A nanobody against an Anaplasma glycoprotease family protein

A glycine is the landmark of this site on the glycoprotease family protein from Anaplasma phagocytophilum. Having no side chain, it lets the aromatic rings of a nanobody come right up to the target's backbone. Every structure and outcome here comes from a prediction model's view of the interface, not from a laboratory measurement.

Target: MKIMILNTCGAECVVALFSPGNNEFYERKSVKANHHAESLFPLIDIVLSEGGISYQNLTDIAVIIGPGSFTGLRVSLATAQGFELASSVAVHGISLLELQAYSILCASEQTEEDIVAVIESTKADFVYYQMFNNSLIPLTGVHLVPLNEVPQGKILKGSPAIALDTKSIGLYLIYKLSNRLPKTTLAPIYSRFYH

Starting nanobody: QVQLQESGGGLVQAGGSLRLSCTTSGFKFPTLFDSWFRQAPGEEREFVGAIYISGGITDYADSVKGRFTISRDNAKNTFYLQMNSLKTEDTAVYYCAAADPRSALRYGELVYWGQGTQVTVSS

Structure prediction before any mutation:
């Protein structure tokens, strides 16, 4: 597998190339909130060059769909869809909610509890949440609620603000495909869609 | 403690077949992916192939594609490299490796390695 990872939902534009079986990983970041296509394509060119491959060699693209910057999310989604039209690469949308649930599962030695992912929102005192069972099957959709309305369950320390490793996005994609988890709709998650 | 142990190496004639085994122990959860690497004298270690959880997805280096097959027996905690149509260029030390993301979060190590087994292909 040759996985390109796109994460433009935060303040940085992040591109990585992950070859998991070969244990190779290349990552480049743009300095601060630069989400335009002019910034994204140079980073893609750099990681492909470091990996010694062309975009035609990619098997999968993992794209973070949010929650996050609407403009950033649209740029990375459009870019991934462009590669899908130009090659046989498969595009996968990954939410920060499902990625956080994976991190909770991995950090746990044993759990029978439901997992609650919680992500910060720009709406004061509101958070995104989604519940998952201990096999990472979603129990709910994505909800935007006051923090005090979040259900009980396992939550990572420091919620709702969690720094997630870019390599973990690729590892989660492998887990998701291998366990035939439900596909995530390839559409941005941001507060204007949730009232 | 996590351990990987290769077996099945040896001497084989060109055009012959050999099956390597890697037995894993000490993993608390199923590995995320398992792989084979090889290293010829004076060369860098190169990727041979990988299998991802439950054997749904496999990946091979171009040099071995169509000749080598990776498989896994979850009941025996063992994965295999079936090598067919062997060439003298396949002579190397073969290493198995397995990935455990849960160990990465706890111990900082994603990939665990075996000790290696010698495969020698004679003309």
């Amino acid at each position: 597998m040759k996985i390109m990872i796109l994460n433009t939902c935060g303040a940085e534009c992040v591109v990585a190339l992950f070859s998991p079986g070969n244990n190779e990983f290349y990552e480049r970041k743009s300095v601060k909130a630069n989400h335009h296509a002019e910034s994204l394509f140079p980073l893609i060119d750099i990681v492909l060059s470091e990996g010694g491959i062309s975009y035609q060699n990619l098997t999968d693209i993992a794209v973070i769909i949010g929650p996050g910057s609407f403009t950033g999310l649209r740029v990375s989604l459009a870019t991934a869809q462009g590669f899908e039209l130009a090659s046989s690469v498969a595009v996968h949308g990954i939410s920060l909610l499902e990625l956080q649930a994976y991190s909770i599962l991995c950090a746990s030695e044993q759990t029978e509890e439901d997992i609650v992912a919680v992500i910060e929102s720009t709406k004061a005192d509101f958070v995104y949440y989604q519940m998952f069972n201990n096999s990472l099957i979603p129990l709910t959709g994505v909800h935007l609620v006051p923090l005090n309305e979040v259900p009980q369950g396992k939550i990572l320390k420091g919620s709702p603000a969690i720094a997630l490793d870019t390599k973990s996005i690729g590892l989660y994609l492998i887990y998701k495909l291998s366990n035939r988890l439900p596909k995530t709709t390839l559409a941005p998650i941001y507060s204007r869609f949730y009232h | 403690q996590v351990q990987l142990q290769e077996s099945g190496g040896g001497l084989v004639q060109a055009g012959g077949s050999l099956r390597l085994s890697c037995t894993t122990s000490g993993f608390k959860f199923p590995t995320l992916f398992d792989s084979w690497f090889r290293q010829a004298p004076g060369e860098e270690r190169e990727f041979v192939g990988a299998i991802y959880i439950s054997g749904g997805i496999t990946d091979y280096a171009d040099s071995v594609k169509g000749r080598f097959t990776i498989s896994r027996d979850n009941a025996k905690n063992t994965f295999y490299l079936q090598m067919n149509s062997l060439k003298t260029e396949d002579t190397a030390v073969y290493y198995c490796a397995a990935a455990d993301p849960r160990s990465a979060l706890r111990y900082g190590e994603l990939v665990y390695w075996g000790q290696g087994t010698q495969v020698t292909v004679s003309s």

Residues are numbered sequentially along each chain, not by an antibody scheme, and the landmark is target Gly21. Each step mutates the nanobody and is compared with the parent, meaning the best design so far. CDR1, CDR2 and CDR3 are the nanobody's binding loops.

Step 1. Arg106 in CDR3 forms a salt bridge with target Glu109 and a hydrogen bond to the backbone of target Ala107. What does R106H do?

Result: The variant scores about level with the parent, which stays. Histidine makes neither bond and simply rests against target Ala107, suggesting that these polar contacts add little.

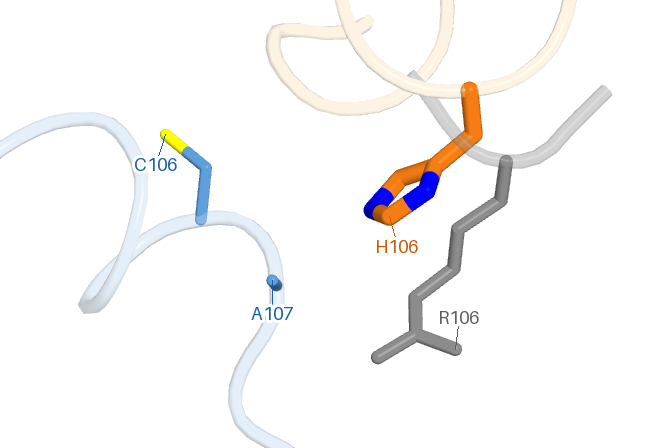
R106H near target Cys106 and Ala107, with the old binder laid onto the new pose, the old side chain gray, the new one orange and target residues blue. Each close-up shows one of several predicted models, with close polar atoms joined by dashes; the description keeps to bonds found in a majority of the models.

Step 2. Asp59 in CDR2 makes a hydrogen bond to the backbone of target Met1. How does an aromatic ring, D59F, fare in its place?

Result: It scores far below the parent and is dropped. The model cannot place the variant confidently, so there are no new contacts to interpret. One plausible cause is that phenylalanine cannot make the aspartate's hydrogen bond.

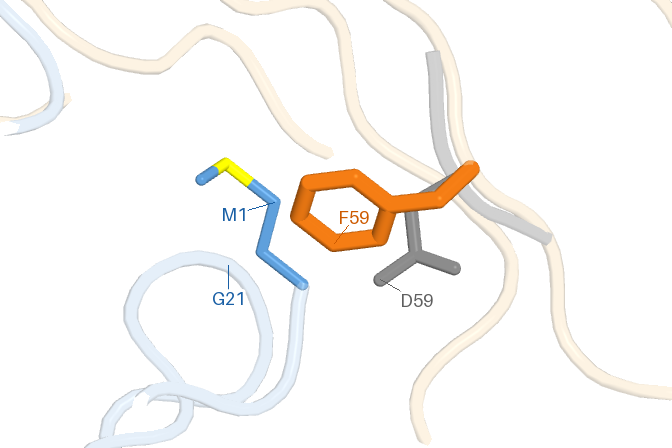
D59F laid onto the parent's pose, with target Met1 and Gly21.

Step 3. Tyr52 in CDR2 lies against target Met1, Pro20 and Ile174 and hydrogen-bonds to the backbone of Gly21. What happens with Y52R?

Result: Arginine scores far below tyrosine, and the parent stands. No reliable arrangement of the complex emerges. Arginine can donate hydrogen bonds, but its flexible, charged chain probably suits these nonpolar neighbors poorly.

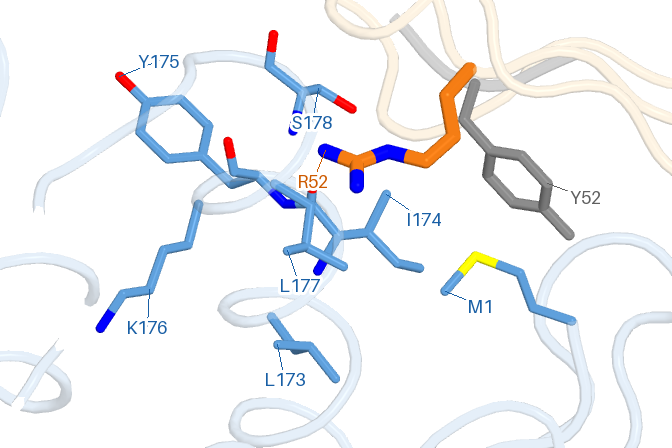
Y52R laid onto the parent's pose, with target Met1 and the stretch from Leu173 to Ser178.

Step 4. Leucine branches much as aspartate does, but is nonpolar. What follows when D59L replaces the side chain bonded to target Met1?

Result: This variant scores far below the parent and is set aside. Its placement is uncertain, but the outcome suggests that a similar shape cannot stand in for the carboxylate.

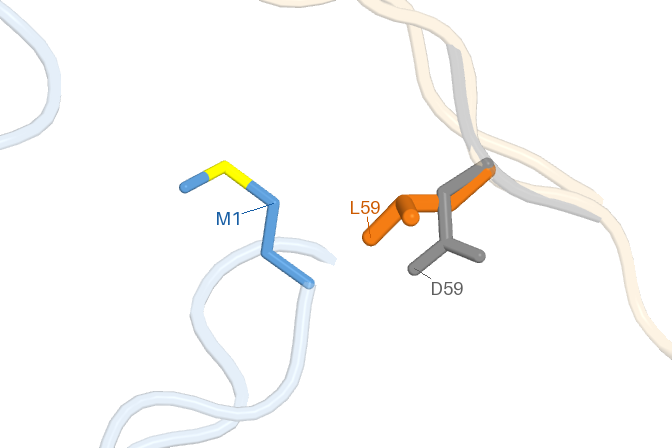
D59L laid onto the parent's pose, beside target Met1.

Step 5. Y52D puts a short acid where the tyrosine reaches target Met1, Pro20, Gly21 and Ile174. How does it compare?

Result: The parent is kept, as Y52D scores far below it. The model finds no convincing fit. Aspartate likely falls short both in covering the nonpolar surface and in reaching the backbone.

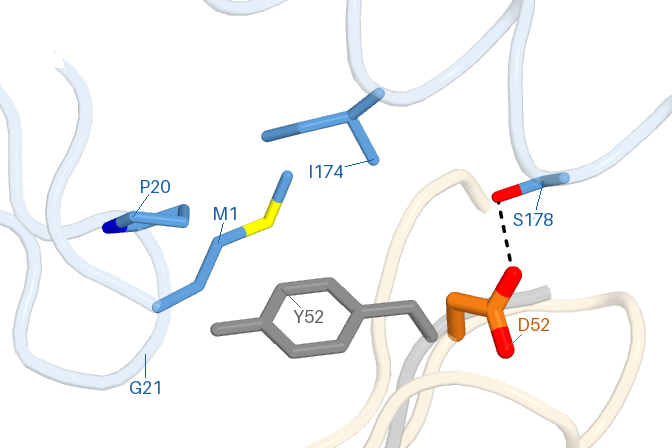
Y52D with target Met1, Pro20, Gly21 and Ile174.

Step 6. Y52F keeps the ring that lies on target Met1, Pro20 and Ile174 and removes the hydroxyl available to Gly21. What does that change?

Result: It scores far below the parent and is not kept. The complex is no longer predicted with confidence. Since only the hydroxyl differs, the hydrogen bond to target Gly21 appears important.

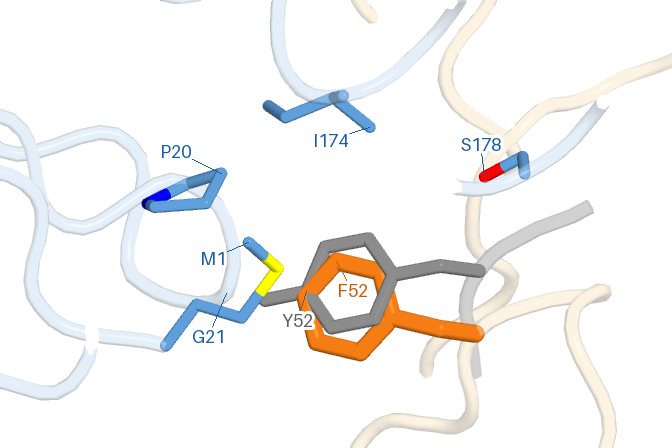
Y52F with target Met1, Pro20, Gly21 and Ile174.

Step 7. Methionine is flexible and can adapt to its surroundings. How does D59M do in place of the aspartate that meets the backbone of target Met1?

Result: It too scores far below the parent, so Asp59 stays. Again the binder has no dependable placement. Nonpolar side chains of different shapes have now fared alike, pointing to a need for polarity or charge here.

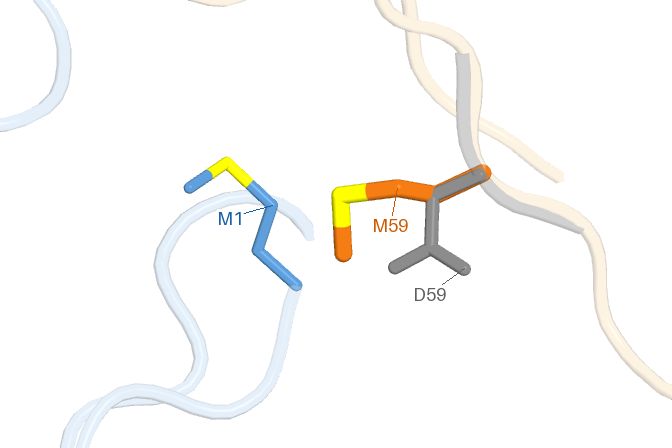
D59M laid onto the parent's pose, next to target Met1.

Step 8. The nanobody's own Glu109, in CDR3, has no consistent contact with the target. What comes of removing its side chain with E109G?

Result: E109G scores far above the parent and becomes the new parent. Gly109 only brushes target Asn23 and Leu171, but contacts shift elsewhere. Binder Phe33 gains target Leu171, and binder Pro101 gains target Tyr102 and Tyr175. Meanwhile binder Leu32 and Leu110 leave target Leu171, and binder Tyr52 leaves target Pro20. Glycine's flexibility, or the removal of bulk and charge, may let CDR3 settle better against the target's helices.

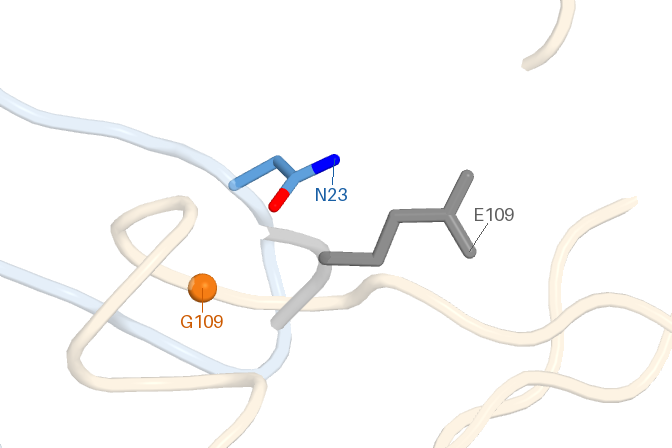
E109G near target Asn23, with the old binder laid onto the new pose.

Step 9. With Gly109 carried forward, Val111 in CDR3 makes no lasting contact with the target. What does the larger side chain of V111F bring?

Result: The two designs score about the same, and valine stays. Phe111 reaches target Gly21 and Asn23, and some packing is gained elsewhere, but binder Leu105 loses target Tyr102, Ser103 and Ile162. The gains and losses may cancel.

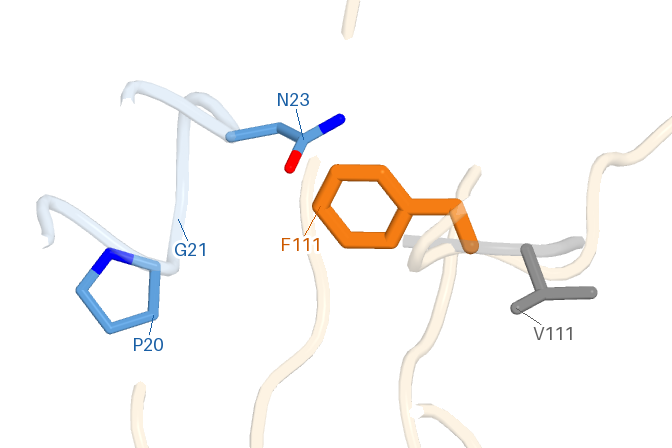
V111F with target Pro20, Gly21 and Asn23.

Step 10. Ile53 in CDR2 sits against target Leu177 and Ser178. Does moving its branch point, with I53L, matter?

Result: Leucine scores on a par with the parent and is not adopted. It keeps both contacts and adds target Met1 and Ile174. Either isomer seems adequate, and touching more residues does not by itself improve a design.

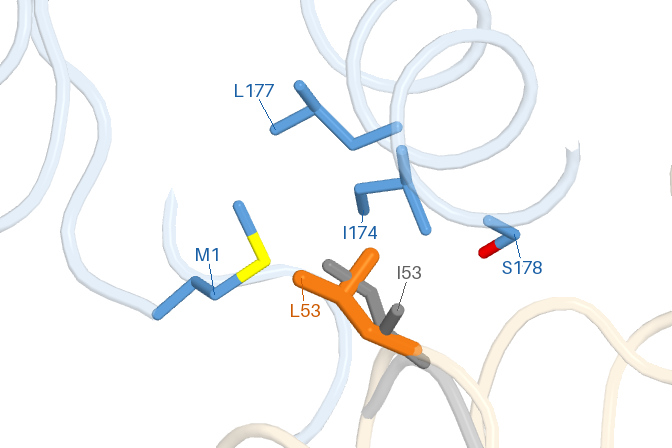
I53L with target Met1, Ile174, Leu177 and Ser178.

Step 11. Leu105 in CDR3 nestles among target Tyr102, Ser103, Cys106, Ile162 and Ser168. What is the effect of L105E?

Result: Glutamate scores far below the parent and is discarded. The leucine's packing disappears, and the new carboxylate lies near target Asp165. Repulsion between like charges probably compounds the loss of nonpolar contact.

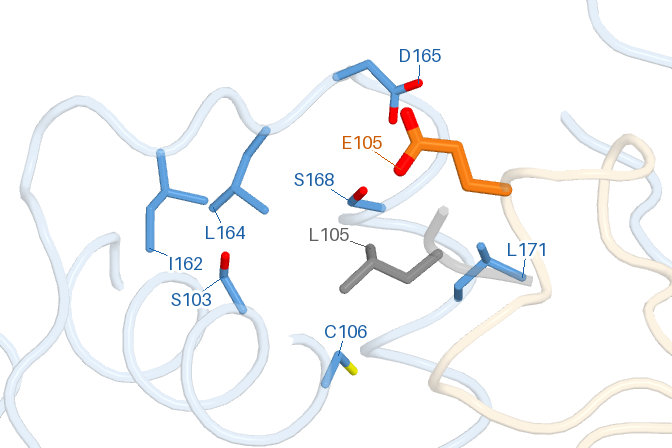
L105E with target Ser103, Cys106, Ile162, Asp165 and Ser168.

Step 12. Phe29 in CDR1 now only grazes target Ser108 and Gln110. How does F29P turn out?

Result: The mutation scores far below the parent, so phenylalanine remains. Pro29 has no consistent target contact, and binder Tyr52 regains target Pro20. These small changes do not explain the drop; proline may distort CDR1, or the ring may support the loop internally.

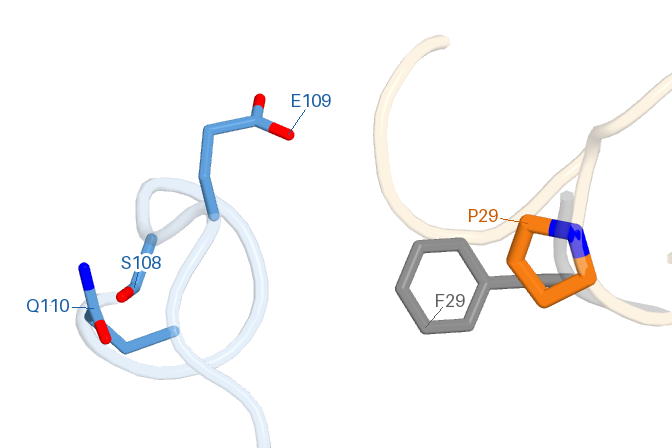
F29P with target Ser108, Glu109 and Gln110.

Step 13. In the current parent, Tyr52 touches target Met1 and Ile174 and still bonds to the Gly21 backbone. What does Y52F do in this background?

Result: Once more it scores far below the parent, and tyrosine is retained. This time the contacts can be read: the ring lies against target Met1, Pro20, Gly21 and Ile174, but the hydrogen bond is gone, and binder Phe33 loses target Leu171. Packing alone apparently cannot replace the hydroxyl.

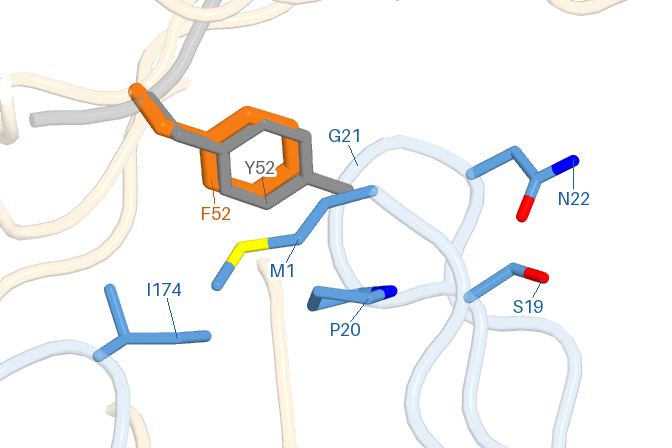
Y52F with target Met1, Ile174 and the stretch from Ser19 to Asn22.

Step 14. Binder Gly109 lightly touches target Asn23 and Leu171. What happens when G109F puts a ring there?

Result: G109F scores far below the parent and goes no further. The ring meets target Phe18, Asn23, Lys167 and Leu171, yet binder Phe33, Pro101 and Leu105 lose target Leu171, Tyr175 and Ile162, respectively. With both glutamate and phenylalanine well behind glycine, small size or backbone freedom seems a better explanation than charge alone.

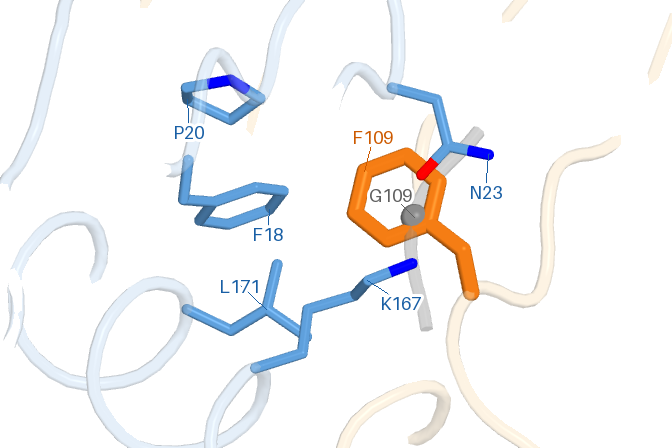
G109F with target Phe18, Asn23, Lys167 and Leu171.

Step 15. L105W enlarges the binder residue that contacts target Tyr102, Ser103, Cys106, Ile162 and Ser168. How does this patch take to tryptophan?

Result: The variant scores roughly even with the parent, which keeps its leucine. Trp105 touches target Tyr102, Ser103, Cys106 and Ala107 and hydrogen-bonds to Ser103, while giving up Ile162 and Ser168. Binder Pro101 also loses target Tyr102. The patch seems to accept more than one large, uncharged side chain.

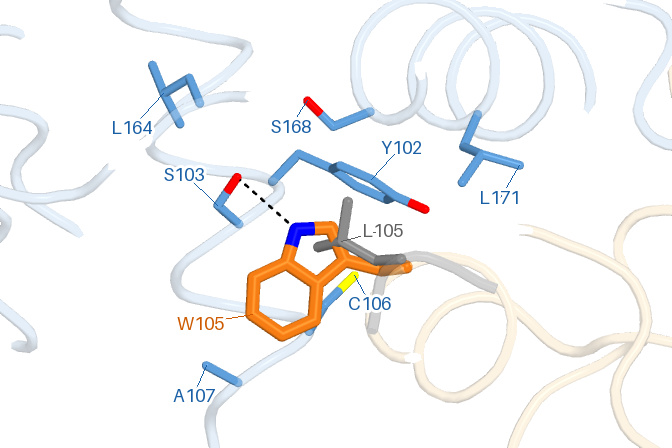
L105W with target Tyr102, Ser103, Cys106 and Ala107.

Step 16. In this parent, binder Asp59 forms a salt bridge with target Lys2. Where does D59W land?

Result: Tryptophan scores far below the parent and is rejected. The model gives no trustworthy placement. Like the other replacements here, it lacks the carboxylate that probably helps secure CDR2 at the start of the target chain.

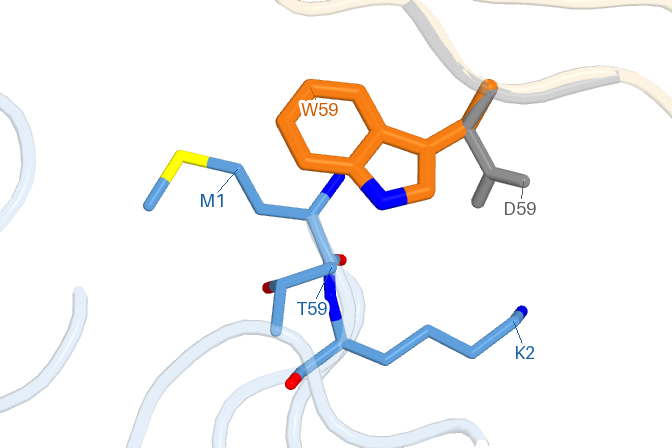
D59W laid onto the parent's pose, with target Met1, Lys2 and Thr59.

Step 17. Gly55 in CDR2 has no regular contact with the target. What does adding a side chain with G55L do?

Result: G55L scores above the parent and is carried forward. Leu55 lies against target Met1, Leu177 and Ser178, and binder Arg106 gains contact with target Ile162. The leucine likely helps by covering a largely nonpolar patch that glycine could not reach.

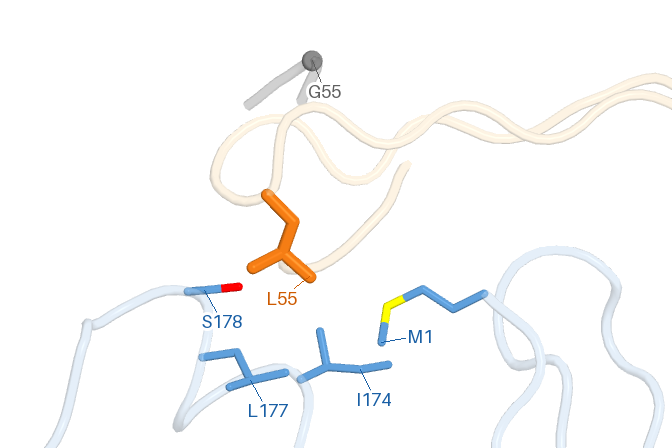
G55L with target Met1, Ile174, Leu177 and Ser178, the old binder laid onto the new pose.

The best design overall carries E109G and G55L. It scores far above the starting nanobody, and its interface is predicted with confidence.

Final nanobody: QVQLQESGGGLVQAGGSLRLSCTTSGFKFPTLFDSWFRQAPGEEREFVGAIYISLGITDYADSVKGRFTISRDNAKNTFYLQMNSLKTEDTAVYYCAAADPRSALRYGGLVYWGQGTQVTVSS

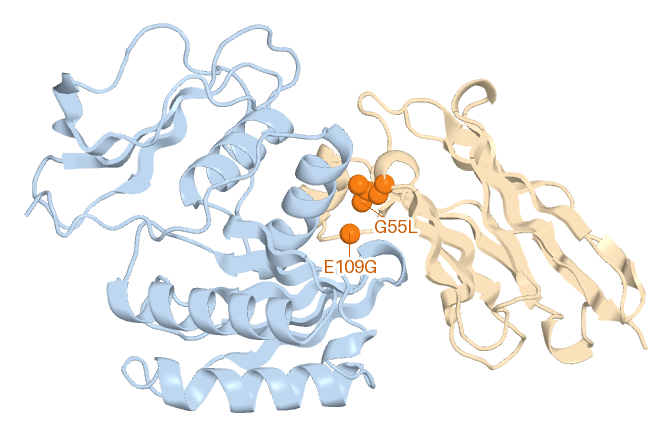
The final complex, with the target pale blue, the binder pale orange and the mutated positions, E109G and G55L, as orange spheres.

The predictions favor a binder that surrounds target Gly21 and Asn22 with aromatic rings, here Phe33, Phe37, Phe47 and Tyr52, and offers hydrogen bonds to the Gly21 backbone, here from Ser35 and Tyr52. Binder position 52 does best as tyrosine, hydroxyl included. Position 59 does best as aspartate, although only hydrophobic alternatives are tested and it is not among the final design's contacts.

Along the target's helices, the predictions favor hydrophobic side chains on the binder: leucine at 55 against target Met1 and Leu177, isoleucine or leucine at 53, and leucine or tryptophan at 105 against target Tyr102 and Cys106. Glycine is preferred at binder position 109, probably because it lets the rest of CDR3 fit.

The changes to avoid in the binder are removing the hydroxyl at 52, a hydrophobic residue at 59, an acid at 105, a large side chain at 109 and proline at 29. Histidine at 106 and phenylalanine at 111 make little difference. A new contact is best judged together with what the rest of the interface gives up for it.